Engineer: The target is an eCIS core domain-containing protein from Hahellaceae: MVYSLDARRHCTPVQASFLGGPMTVRLLRPGRPLPEEVKTTLAPYIAEIDLQRARTHIGIPWYVYGKPCAFTFGHHIYFAPGRYDPESPNGIALIAHELKHVQQFREDGRAGMSANYLYQYAKGRMRRKGHYAAYLDIAYEEAARSLQARVAADLIS

The starting design is an 83-residue minibinder: MAFLVFNASSDSGSEKIEKIILKMVSKLKSVAKKNDDDDDDDDDDDPKVMLLMSYLIRAIDKGSLGSFEEAFKYFKKFVKKSN

Modelled complex:
Amino acid sequence: MVYSLDARRHCTPVQASFLGGPMTVRLLRPGRPLPEEVKTTLAPYIAEIDLQRARTHIGIPWYVYGKPCAFTFGHHIYFAPGRYDPESPNGIALIAHELKHVQQFREDGRAGMSANYLYQYAKGRMRRKGHYAAYLDIAYEEAARSLQARVAADLIS
Amino acid sequence: MAFLVFNASSDSGSEKIEKIILKMVSKLKSVAKKNDDDDDDDDDDDPKVMLLMSYLIRAIDKGSLGSFEEAFKYFKKFVKKSN
């Protein structure tokens, strides 16, 4: 008798005591700074100010559409569970992708980037592209993917 | 095919949807601009903007004019109640 676990026994607490859930925006959490090793590794790619002010979170806010693997707003980066991996080349490359968005928010402002991002996504969808194809065509995402690919290639080599 | 040409006046339908999207973008920009004007680390309005972005992306993904208008009306209520 080596096994006796019963997955029906849910230890999951009720996360759904949110009767005001959609109307009650979750209070901002401070997040965690990037590990020093990650900052050192990414220093050739990302401006110091963005490395120092970035804040990481585990868990994407429930209202974020599309179940992305990571999500950035302002200088806050949110990772889906299991997607924050600061010790692997691909994990560090994903962090670089999101740090590119931190830079873009700083350069264009929250207003500018949010508006431009939404408009480009909408244009892709109006051209009957699928959700993913419209996402790929956003200039901010192209730039972030380009940096991610470069970091991954450099770290794996 | 005449029906496809008539119905494929997608430029006309596309123009209506685009105008609604530009109104949504303008409102998003206004809300996000208010957030940017508070340059402190005070990110109190970030959840409002993130919520608006999420609703608008979902409405655009669903691709109907009614969904765009419904999402925008619903968001306006959220912003009003959140203030």

Where do they meet?

Analyst: Binder helix 1 lies along a target helix spanning Arg110 to Met126. Helix 2 touches it too, and reaches target Tyr63, Tyr65, Phe71 and Phe73. All structures and binding outcomes here are computed, not measured.

Engineer: Each round edits the best design so far, the parent sequence. What do D41E and V49I do?

Analyst: They score about level, so the parent sequence stays. Like valine, binder Ile49 rests on target Phe73, while Glu41 gains only a glancing contact with target Arg110. The pose shifts without a predicted benefit.

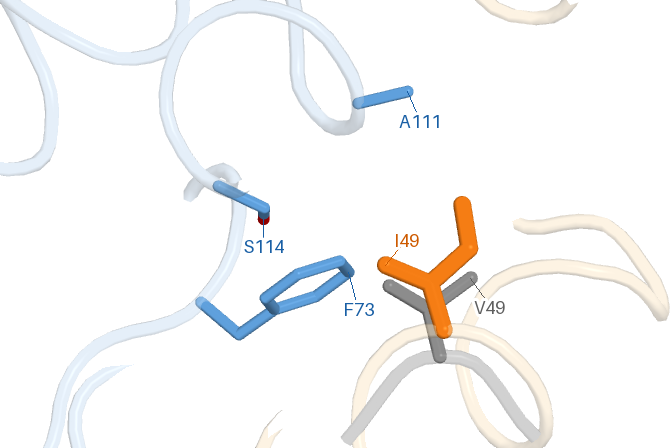
V49I, with the old side chain gray, the new one orange, and target Phe73, Ala111 and Ser114 blue. The close-ups each come from a single predicted structure, whose polar contacts are dashed; the discussion ignores those that don't recur across predictions.

Engineer: What about D46A with I60R?

Analyst: The pair comes out behind in the prediction, with no reliable pose. Binder Asp46 normally forms a salt bridge with target Arg110, and Ile60 nestles among target Leu118, Tyr121, Ala122 and Arg125. Removing the acid or putting a positive charge in that largely hydrophobic patch could each hurt.

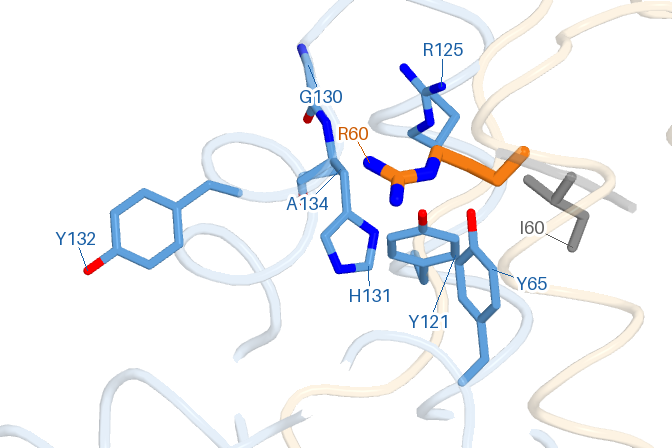
I60R laid onto the parent pose, near target Tyr65, Tyr121 and Arg125.

Engineer: And D61H?

Analyst: It is less likely to bind, by the model, and its placement is uncertain. Binder Asp61 hydrogen-bonds to target Tyr65 and pairs with target Arg125. Histidine lacks the negative charge, which probably costs that salt bridge.

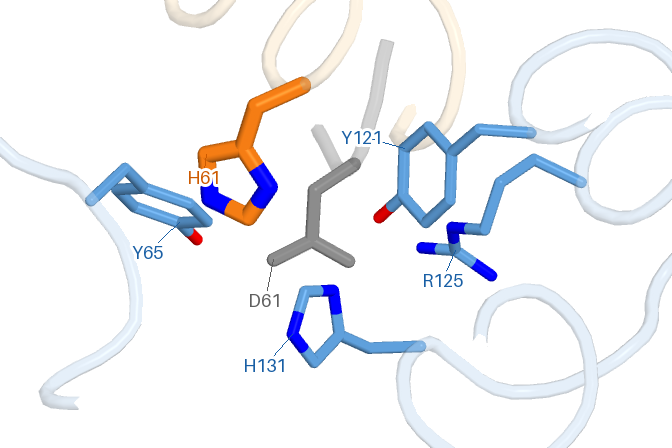
D61H laid onto the parent pose, near target Tyr65, Arg125 and His131.

Engineer: How do I60E and D61S fare?

Analyst: They score below the parent sequence and yield no trustworthy pose. The acid effectively moves one position along helix 2, plausibly sacrificing both hydrophobic packing and the pairing with target Arg125.

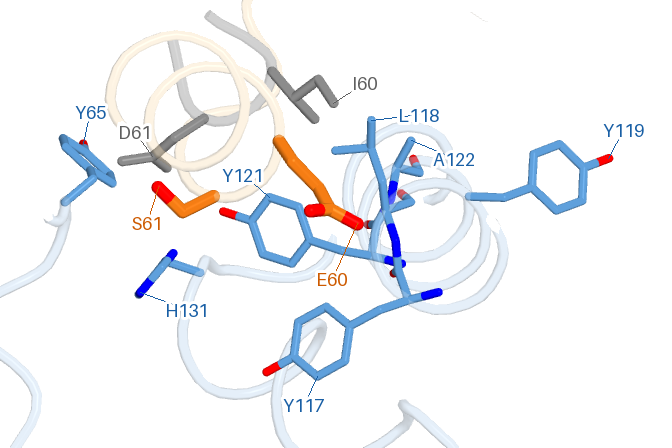
I60E and D61S laid onto the parent pose, near target Tyr65, Leu118 and Tyr121.

Engineer: And I60E with P47L?

Analyst: That also comes out behind, without a dependable structure. Binder Pro47 normally lies against target Val25 and Leu28. Glutamate seems a poor match for the patch around binder position 60, but the leucine could contribute too.

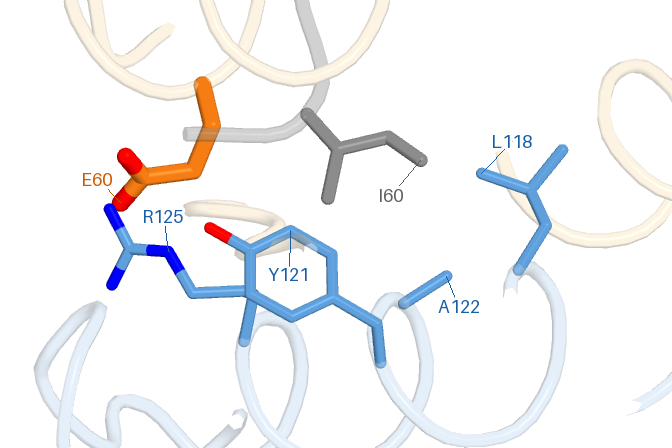
I60E laid onto the parent pose, among target Leu118, Tyr121, Ala122 and Arg125.

Engineer: What happens with D46E and K48R?

Analyst: The model finds binding less likely and cannot settle on a pose. In the parent sequence, Asp46 meets target Phe73 and Arg110, while Lys48 grazes target Val25. Both edits preserve charge, so length or shape may matter.

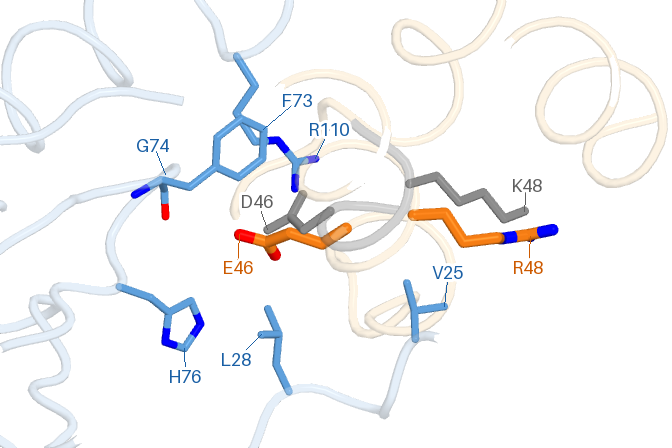
D46E and K48R near target Val25, Phe73 and Arg110.

Engineer: What about S9A and D36E?

Analyst: They come out ahead in the prediction and enter the parent sequence. Binder Glu36 keeps the hydrogen bonds to the backbone of target Arg110 and Ala111 and adds packing on Gly109 and Ala111, though the Arg110 salt bridge goes. Its reach may suit the start of that target helix. Binder position 9 makes no steady contact, but its share isn't isolated.

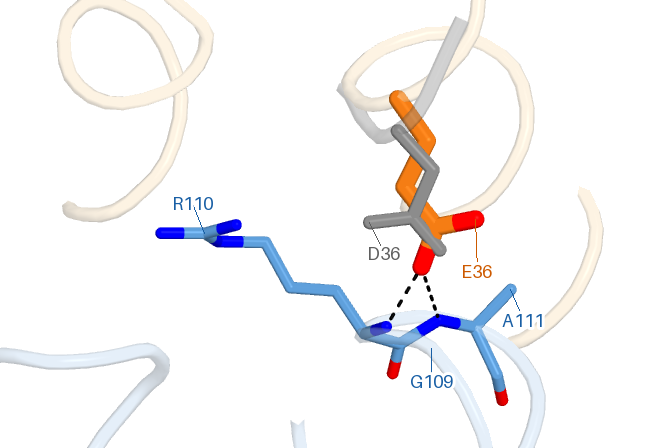
D36E beside target Gly109, Arg110 and Ala111.

Engineer: And L4P with Y55I?

Analyst: This pair scores above the parent sequence and is kept. Neither position steadily touches the target, before or after, and binder Met50 and Ser54 lose some packing. The contacts don't explain the gain.

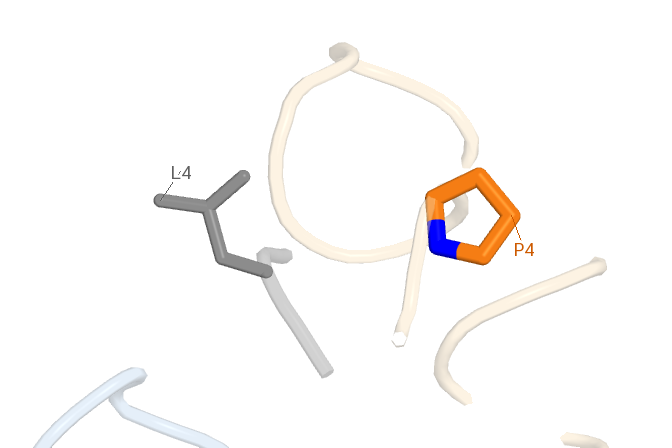
L4P, with the old binder laid onto the new pose and no target residue close enough to draw.

Engineer: How about P47A and M50Q?

Analyst: They come out far behind, with no credible pose. Binder Pro47 only brushes the target in this parent, whereas Met50 lies against target Tyr63, Phe71 and Phe73. A polar amide may suit that aromatic cluster poorly, though the edits aren't separated.

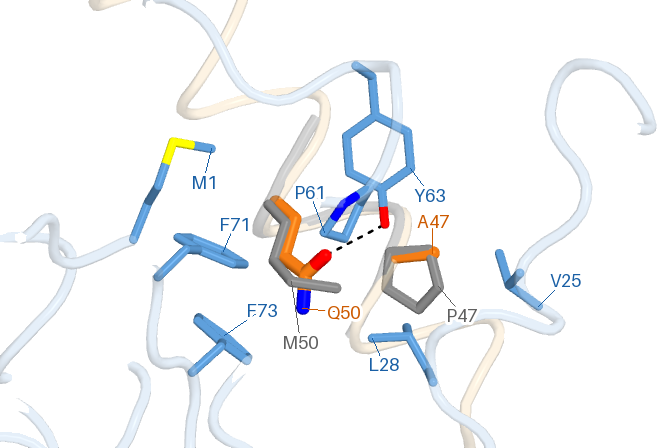
P47A and M50Q near target Val25, Tyr63, Phe71 and Phe73.

Engineer: What does G63F do?

Analyst: It makes binding more likely, by the model, and carries forward. Where glycine has no steady contact, binder Phe63 grazes target Met126. Binder Pro47, Ser54 and Ile57 gain packing, while Ile17 and Ile21 lose some. Replacing a flexible glycine may steady helix 2.

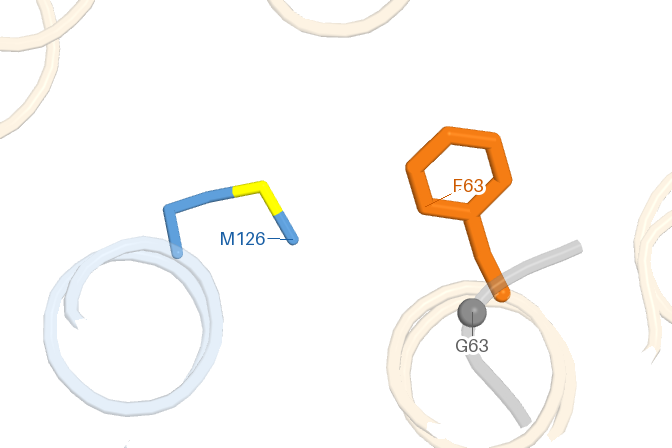
G63F beside target Met126.

Engineer: And K29Y with L56I?

Analyst: They score above the parent sequence, and both stay. Binder Tyr29 keeps lysine's contacts with target Ala111 and Ala115 and adds Gly112, small residues that plausibly leave room for a flat ring. Binder Ile56 packs against target Leu118, which leucine only skims. Binder Phe3 and Phe6 also gain contacts, and neither edit can take sole credit.

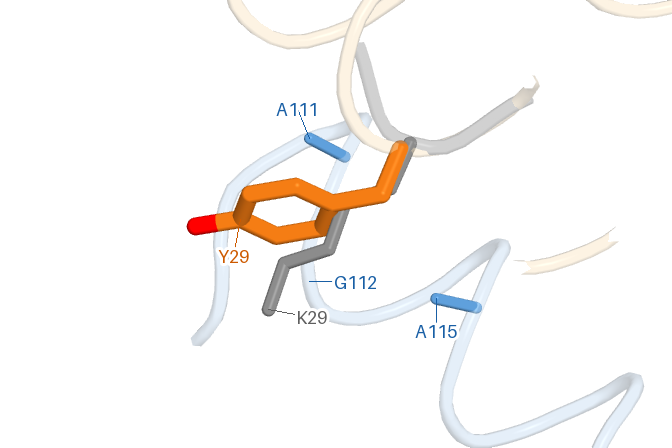
K29Y beside target Ala111, Gly112 and Ala115.

Engineer: What about L51I and I60L?

Analyst: The prediction puts them far behind. Binder position 51 still touches target Tyr63, and Leu60 keeps target Tyr121 and Ala122 but loses Arg125. Binder Asp43 also loses its hydrogen bond to target His76. Both edits are swaps between isomers, so branching appears to matter.

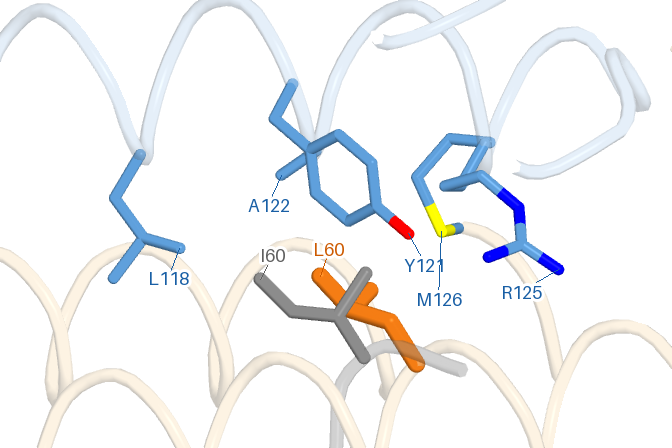
I60L among target Leu118, Tyr121, Ala122 and Arg125.

Engineer: How do D41E and P47A fare?

Analyst: They score far below the parent sequence. Binder Glu41 brushes target His75 and Arg110, and position 47 trades target Leu27 for Val25. Farther away, binder Phe3 and Leu22 lose target Tyr119, and Ile21 loses target Met126, which may contribute.

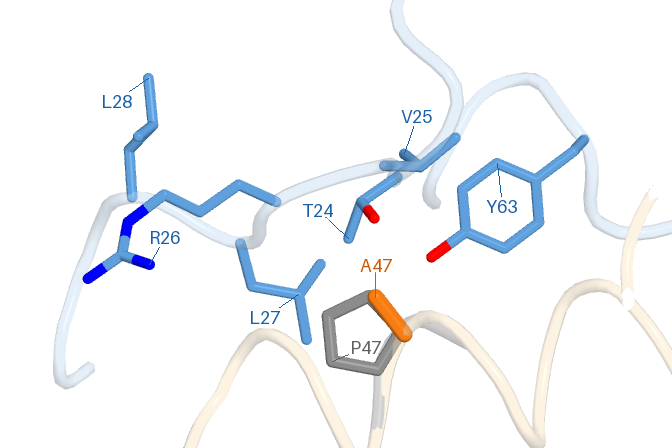
P47A near target Val25, Leu27 and Tyr63.

Engineer: And P47A with N7E?

Analyst: That comes out about even, so neither is kept. Binder Ala47 makes the same trade, and position 7 has no steady contact either way. Alanine at 47 is apparently tolerable in some combinations, so it can't alone explain the earlier large drops.

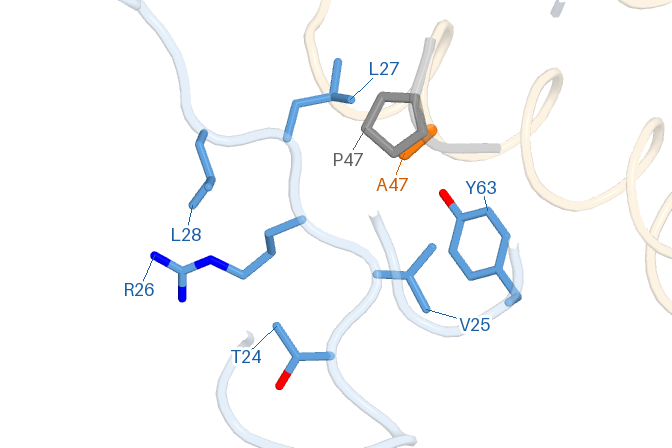
P47A beside target Val25, Arg26, Leu27 and Leu28.

Engineer: What happens with L28Q and A32N?

Analyst: The design is far less likely to bind, by the model, and has no reliable placement. Binder Leu28 and Ala32 normally face target Ser114 and Ala111, respectively. Polar amides may be hard to accommodate between those helices.

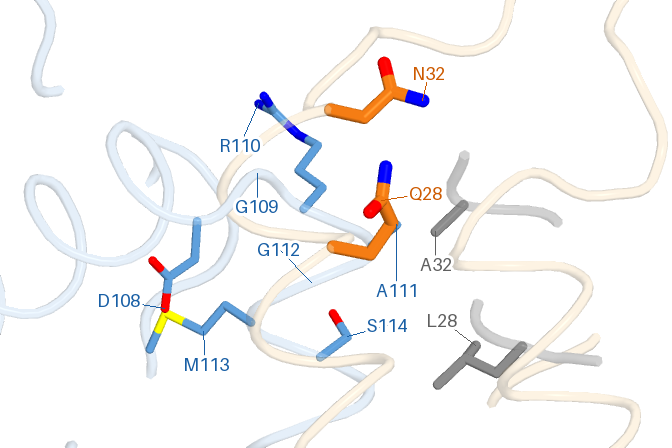
L28Q and A32N laid onto the parent pose, near target Arg110, Ala111 and Ser114.

Engineer: And D44E with I60L?

Analyst: They come out behind. Binder position 44 loses its light touch on target Leu28, and Leu60 again lets go of target Arg125. Binder Phe3 and Phe6 lose packing too. This fits a preference for isoleucine at 60, although no round changes it alone.

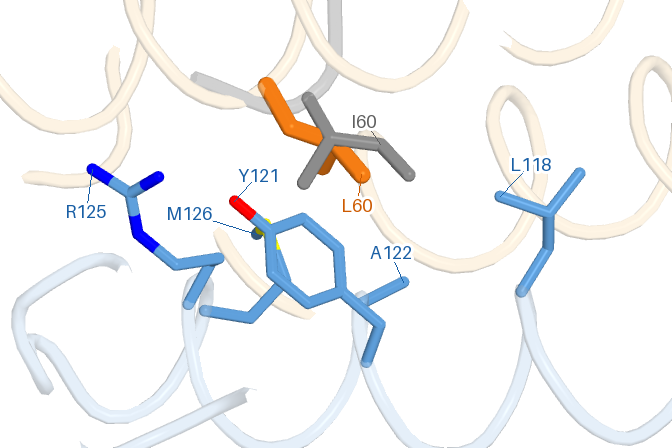
I60L near target Tyr121, Ala122, Arg125 and Met126.

Engineer: What about D42Y and D44F?

Analyst: That variant scores far below the parent sequence. The aspartates hardly touch the target, whereas Tyr42 packs against target His75, Phe44 meets target Leu28, Arg29 and Pro30, and both form backbone hydrogen bonds. But the pose shifts, and binder Asp43 loses its bond to target His76 and Asp46 its packing on target Phe73. Those losses may outweigh the gains.

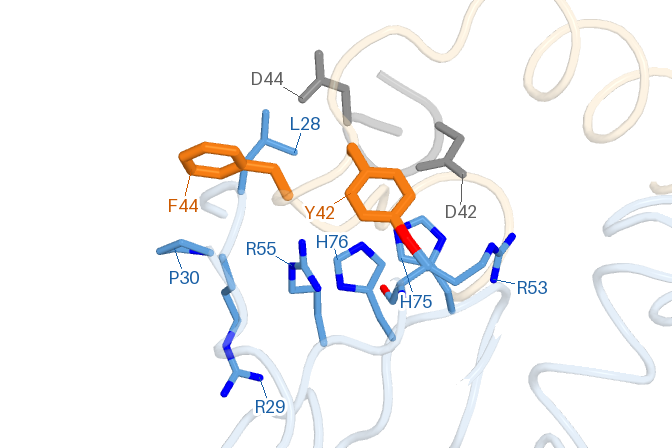
D42Y and D44F near target Leu28, His75 and His76, with the old binder laid onto the new pose.

Engineer: And R58Y with L65E?

Analyst: They fall far behind in the prediction. Binder Glu65 turns a faint contact with target Arg125 into a salt bridge. Binder Tyr58 keeps target Tyr65 and adds Phe18, but lacks arginine's hydrogen bond to the backbone of target Tyr63, and binder Ser54 stops packing there. That loosening may be the cost, though either edit could be responsible.

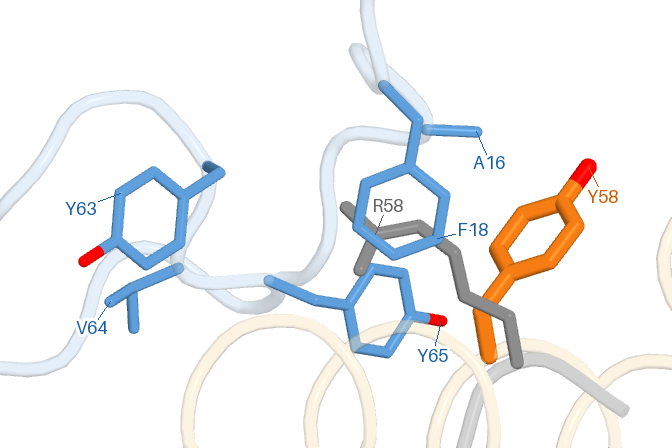
R58Y near target Phe18, Tyr63 and Tyr65.

Engineer: Which design is best overall?

Analyst: The one carrying L4P, S9A, K29Y, D36E, Y55I, L56I and G63F. It scores far above the start, with a confidently predicted interface: MAFPVFNAASDSGSEKIEKIILKMVSKLYSVAKKNEDDDDDDDDDDPKVMLLMSIIIRAIDKFSLGSFEEAFKYFKKFVKKSN

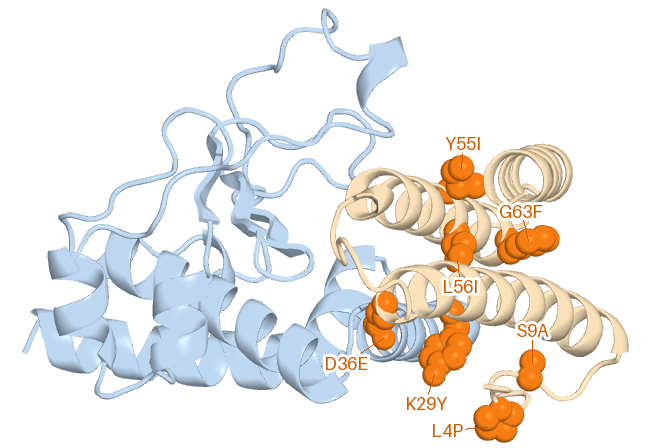
The final complex, with the target pale blue, the binder pale orange and side chains that differ from the start as orange spheres.

Engineer: So what does this target want from a binder?

Analyst: The predictions favor a hydrophobic face bordered by well-placed polar groups. On binder helix 2, that means Met50 against the target's aromatic cluster, and isoleucines at 56, 57 and 60 around target Leu118 and Tyr121. On helix 1, it means nonpolar Leu28 and Ala32, with an aromatic ring at 29 over target Ala111, Gly112 and Ala115. Binder Phe3 and Phe6 cover target Tyr119.

Around that face, the favored design pairs binder Asp46 with target Arg110 and binder Asp61 with target Arg125. Binder Glu36 and Arg58 hydrogen-bond to the target backbone, and Asp43 to target His76.

Most evidence comes from paired edits, but the predictions argue against polar groups on the hydrophobic face, against replacing binder Asp46 or Asp61, and against adding contacts at the expense of existing ones. Even a swap as mild as leucine for binder Ile60 appears unfavorable.